A histidine, set in a helix just beyond a short loop, is the most distinctive residue of this site on an HTH araC/xylS-type domain-containing protein from Blautia. The binder is an antibody Fv. All structures and binding outcomes here are computed predictions, not measurements.

Target, possibly one domain of the protein: MQKLFKKYEGISITEYILDIKIEAACNMLRYSDRQIQEIAEYLHYGSISHFSTAFRKKMHQSPKEYRDQNRKTVF

Starting design: VH: EVQLVESGGGLVQPGGSLRLSCAASGFTFSSFEMHWVRQAPGKGLEWVAYIYPSSSNTYYADSVKGRFTISADTSKNTAYLQMNSLRAEDTAVYYCAREGDLNGDVVAVFEYWGQGTLVTVSS VL: DIQMTQSPSSLSASVGDRVTITCRASQSISDYLAWYQQKPGKAPKLLIYSTSTLLSGVPSRFSGSRSGTDFTLTISSLQPEDFATYYCQQYDTSNTYTFGQGTKVEIK

Numbering is sequential along each chain; binder residues are marked VH or VL, and unmarked residues are the target's. Initially, VH Glu33 hydrogen-bonds to that histidine, His50, and to Ser47 and Ser49, while VL Asp92 forms a salt bridge with Lys57.

Round 1 tries VH S55Y + VL T93Y, replacing residues that graze Gly46 and Thr53, respectively. When these are applied, contact with the target should weaken. No reliable pose emerges to explain why.

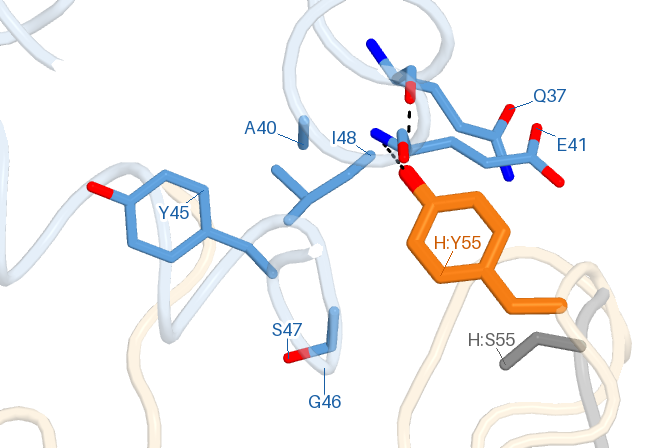
VH S55Y is shown near Gly46 and Ser47, with the old side chain gray, the new one orange and target residues blue. Throughout, dashed lines are the polar contacts of just the one model drawn; the discussion ignores those that don't recur across predictions.

Round 2 makes VH V107N + VL S94Y, where the old residues brush Ser49 and His50. This variant is predicted to bind less avidly than the running best, still the starting design. Its placement is too uncertain to blame either substitution.

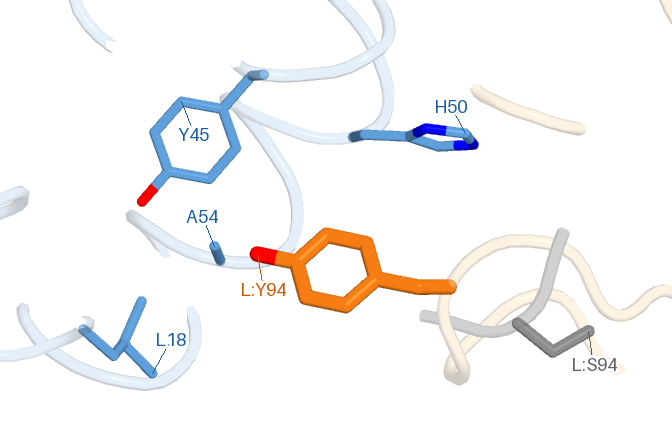
VL S94Y is shown with Tyr45, His50 and Ala54.

Round 3 tests VH A108Q + VL S94Y, again replacing residues that only skim Ser49 and His50. This binder is a stronger predicted hit and becomes the running best. VL Tyr94 hydrogen-bonds to Ser47 and lies against Ser49, His50 and Thr53, while VH Gln108 stays marginal. The ring's coverage may outweigh hydrogen bonds lost elsewhere to His50 and Gln37, but round 2 included the same tyrosine, so the accompanying substitution matters.

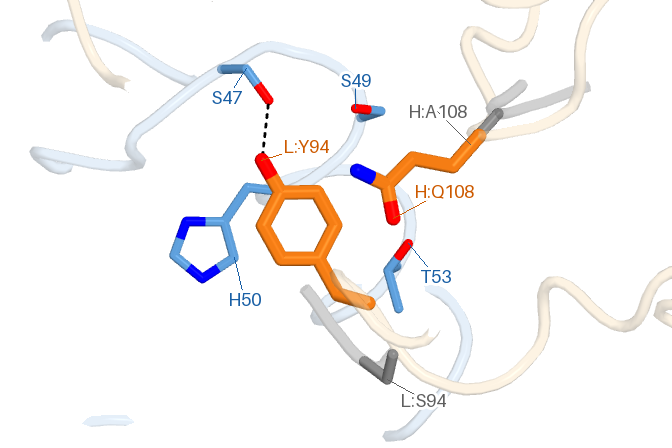
VL S94Y + VH A108Q appear near Ser49, His50 and Thr53, with the old binder laid onto the new pose.

Round 4 brings VH G104Q + VL T93D, at positions scarcely reaching Lys64 and Lys57. The modelled effect on the binder's hold: tighter, and both are carried forward. VH Gln104 rests against Lys64, and VL Asp93 sits loosely by Thr53, Arg56 and Lys57. VH Glu33 gains bonds to the Ile48 and Ser49 backbone, though two VH residues release Gln37. Added packing and an acid near basic residues may both help.

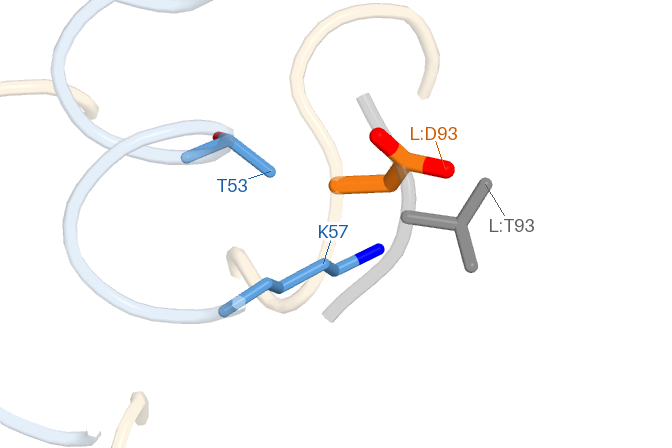
VL T93D is shown with Thr53 and Lys57.

Round 5 tries VH S54E + VH N57H. The serine hydrogen-bonds to Glu41, and the asparagine to the Gly46 backbone. With this pair applied, contact is expected to weaken sharply. There is no trustworthy pose, but repulsion from Glu41 and loss of the backbone bond are plausible causes.

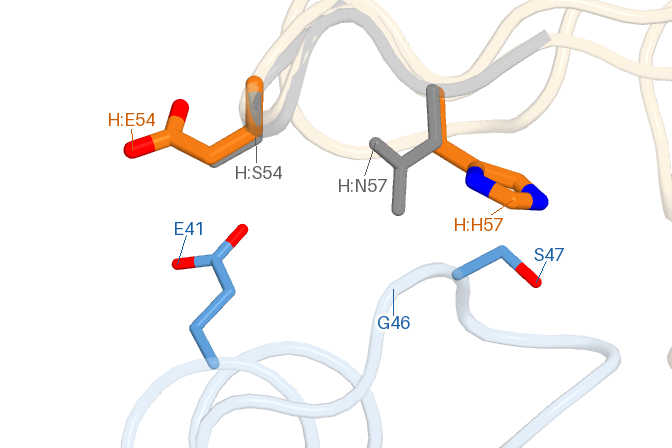
VH S54E + VH N57H appear near Glu41 and Gly46, with the variant laid onto the earlier design's pose.

Round 6 makes VH S54K + VH L102Y, replacing the same serine and a leucine lying against Gln37 and Ile48. The variant is predicted to bind more avidly and becomes the running best. VH Lys54 forms a salt bridge with Glu41, which VH Tyr52 releases, and VH Tyr102 extends the packing to Ile36. VH Glu99 and VH Asn103 gain hydrogen bonds to Ser49 and Gln37, respectively. Charge pairing and a broader ring probably help, though their contributions cannot be separated.

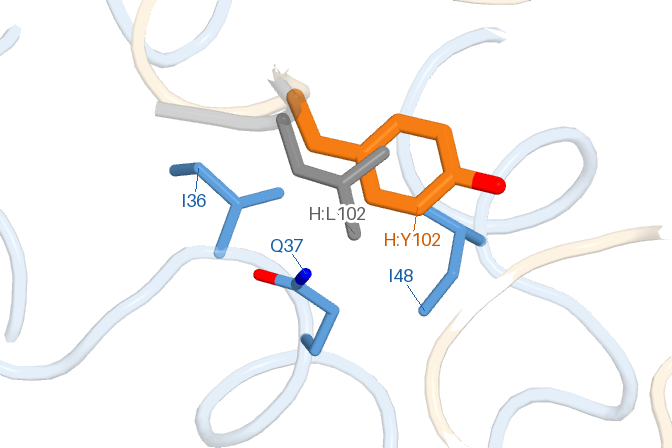
VH L102Y is shown with Ile36, Gln37 and Ile48.

Round 7 tests VH D105W + VL Y97Q. The aspartate hydrogen-bonds to Ser62 and meets Lys64, close to the like-charged Glu65; the tyrosine grazes Ser49. This binder is a far weaker predicted hit than the running best. VH Trp105 contacts Ile36, Pro63 and Lys64, VL Gln97 makes no lasting contact, and VH Asn103 loses Ile36 and Gln37. The bulky indole may displace that asparagine, costing more than any relief of repulsion.

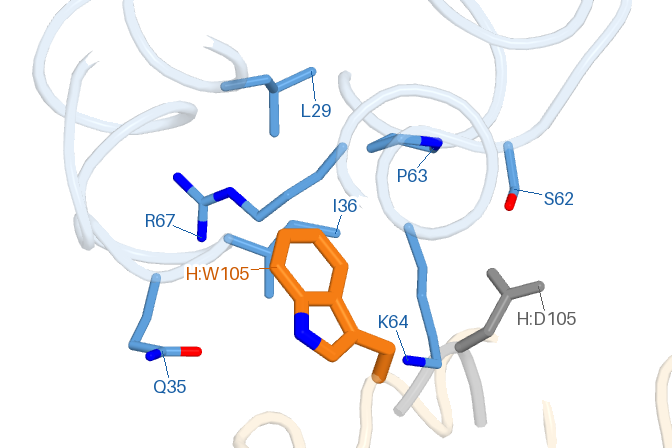
VH D105W is shown with Ile36, Ser62, Pro63 and Lys64.

Round 8 brings VH Q108A + VL Y94D. By now the glutamine touches Ser49 and hydrogen-bonds to Thr53 and Arg56, while the tyrosine covers Ser49, His50 and Thr53. The computed effect on the hold: much looser. VH Ala108 hardly reaches Ser49, whereas VL Asp94 keeps the tyrosine's partners and bonds to His50. Losing the glutamine's hydrogen bonds is a likely cost.

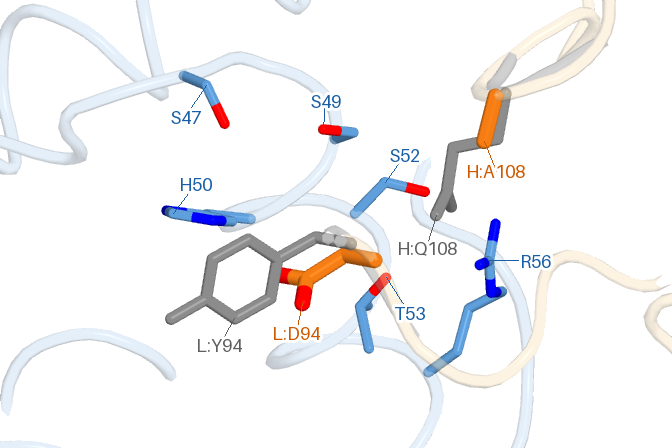
VL Y94D + VH Q108A are shown with Ser49, His50, Thr53 and Arg56.

Round 9 tries VH Q104N + VL Y94D, replacing that tyrosine and a glutamine that now only brushes Lys64. When these are applied, modelled contact should weaken. VH Asn104 stays peripheral, and VL Asp94 bonds to His50 but loses Thr53. That bond may not make up for the ring, and the milder decline suggests VH Q108A added to the damage in round 8.

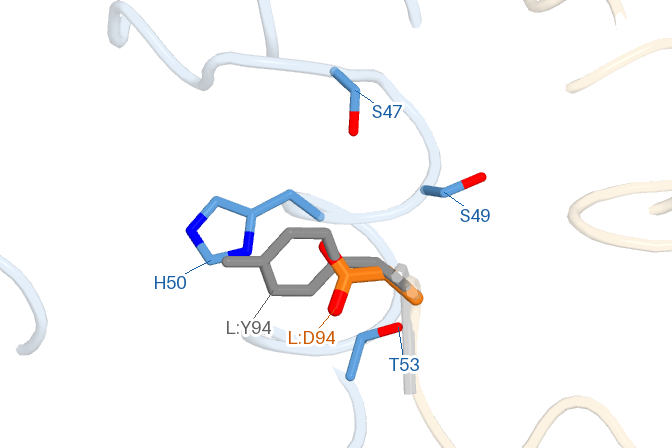
VL Y94D is shown with Ser49, His50 and Thr53.

Round 10 makes VH Y102E + VH N103D. The tyrosine spans Ile36, Gln37 and Ile48; the asparagine touches Gln35 and hydrogen-bonds to Gln37 and the Ile36 backbone. The variant is expected to bind less avidly than the running best. Both acids retain Ile36 but lose Gln37, and paired negative charges probably suit this partly hydrophobic patch poorly.

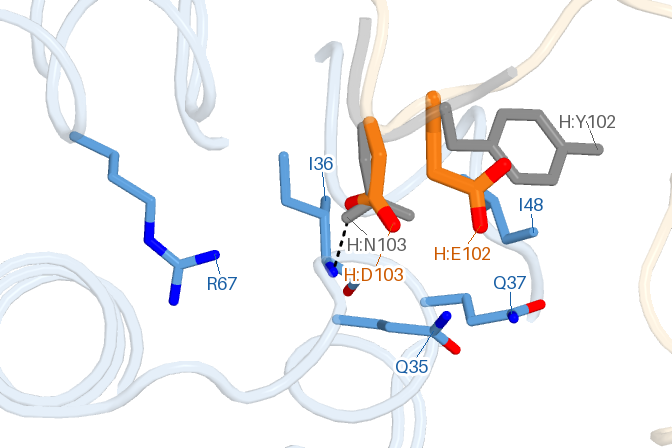
VH Y102E + VH N103D are shown with Gln35, Ile36, Gln37 and Ile48.

Round 11 tests VH E33S + VL Y32D. The glutamate hydrogen-bonds along Ser47, Ile48 and Ser49, and the tyrosine leans on Arg56. This binder is a weaker predicted hit than the running best. VL Asp32 gains a salt bridge with Arg56, but VH Ser33 seems too short to sustain the glutamate's network, a loss the bridge apparently cannot repay.

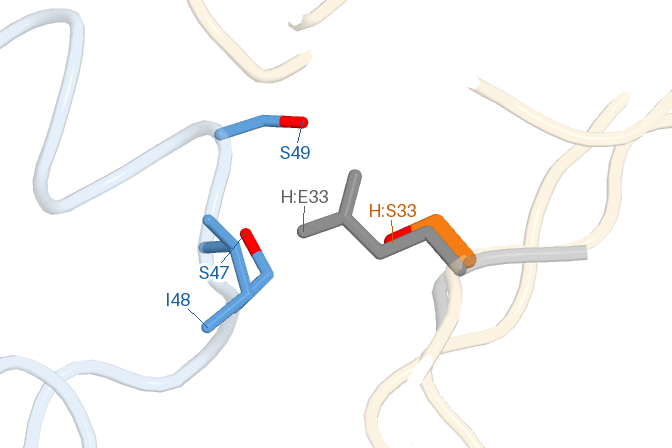
VH E33S is shown with Ser47, Ile48 and Ser49.

Round 12 brings VH S31D + VH S55G. The first serine skims Gln37, and the second hydrogen-bonds to the Gly46 backbone. The predicted effect on the hold: looser. Both new residues make only glancing contact, while VH Asn57 loses its bond to Gly46 and VH Glu33 its bond to Ser47. Glycine removes a hydroxyl and may make the binder's loop too flexible.

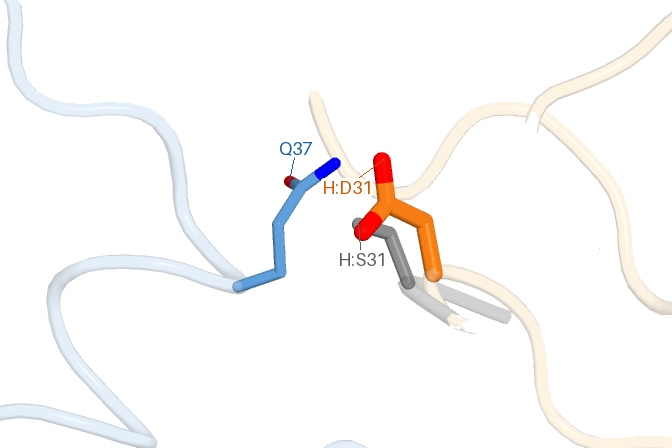
VH S31D is shown with Gln37.

Round 13 tries VH N103P + VL Y94P, replacing the asparagine bonded to Ile36 and Gln37 and the tyrosine over Ser49, His50 and Thr53. With both applied, contact is expected to weaken greatly. VH Pro103 has no steady contact; VL Pro94 keeps the tyrosine's partners, but VL Asp92 loses its backbone bonds to Arg56 and Lys57. Proline cannot donate hydrogen bonds and may distort both loops.

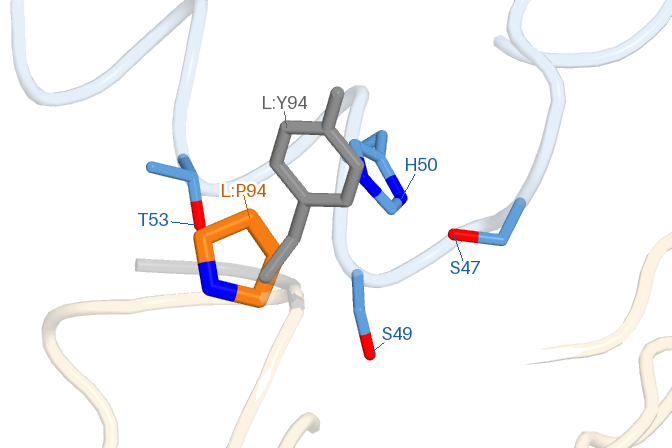
VL Y94P is shown with Ser49, His50 and Thr53.

Round 14 makes VH S31L + VH Y102N, replacing the serine near Gln37 and the tyrosine across Ile36, Gln37 and Ile48. The variant is predicted to bind less avidly than the running best. VH Leu31 adds little, and VH Asn102 keeps only Ile48, suggesting that a small polar side chain covers too little of this patch.

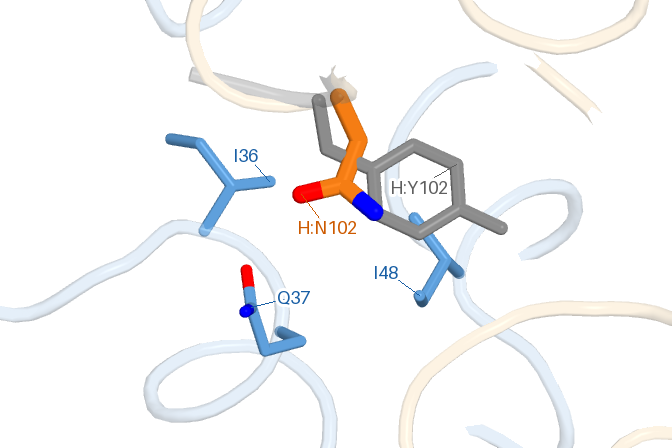
VH Y102N is shown with Ile36, Gln37 and Ile48.

Round 15 tests VH V107R + VL Y94W. The valine grazes Ser52, and the tyrosine covers Ser49, His50 and Thr53. This binder is a far weaker predicted hit than the running best. VL Trp94 preserves that packing, but VH Arg107 approaches Arg56, which loses its bond to VH Gln108. Repulsion between the arginines is a likely cause, though the larger ring may contribute.

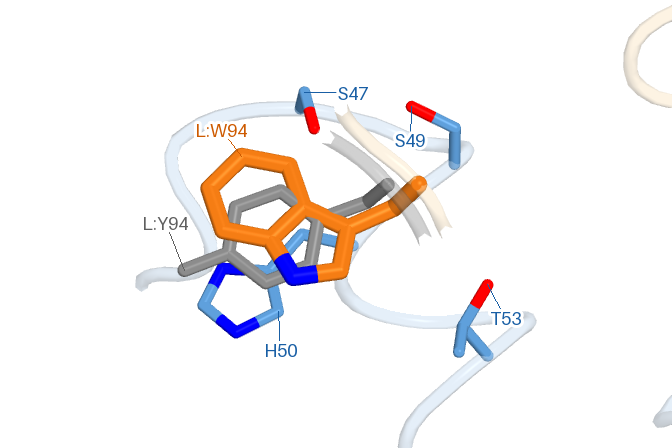
VL Y94W is shown with Ser49, His50 and Thr53.

The overall best is the round 6 design, carrying VH S54K + L102Y + G104Q + A108Q and VL T93D + S94Y. It is predicted to bind far better than the start, with a confidently modelled interface.

Final design: VH: EVQLVESGGGLVQPGGSLRLSCAASGFTFSSFEMHWVRQAPGKGLEWVAYIYPKSSNTYYADSVKGRFTISADTSKNTAYLQMNSLRAEDTAVYYCAREGDYNQDVVQVFEYWGQGTLVTVSS VL: DIQMTQSPSSLSASVGDRVTITCRASQSISDYLAWYQQKPGKAPKLLIYSTSTLLSGVPSRFSGSRSGTDFTLTISSLQPEDFATYYCQQYDDYNTYTFGQGTKVEIK

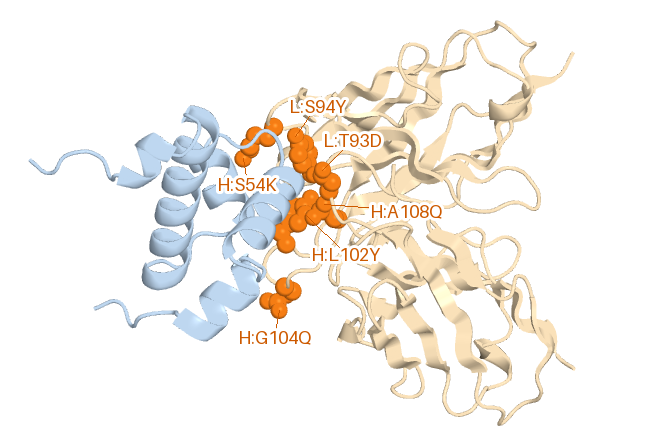
The final complex shows the target in pale blue and the binder in pale orange, with substituted side chains as orange spheres.

The predictions favor a binder anchored on the stretch from Gly46 to His50: a long hydrogen-bond acceptor at VH Glu33, small polar donors at VH Ser55 and VH Asn57, and a ring at VL Tyr94. Around that core, they favor aromatic cover of Ile36 and Ile48 by VH Tyr102, and amides at VH Asn103 and VH Gln108 to reach Gln37, Thr53 and Arg56. Charges are best matched locally, with VH Lys54 facing Glu41, VL Asp92 facing Lys57 and VH Asp105 beside Lys64.

They disfavor an acid facing Glu41, arginine beside Arg56, bulk at VH 105, prolines in the contacting loops, and shortening side chains that make several contacts. Because every substitution comes paired with another, these single-position preferences remain inferences.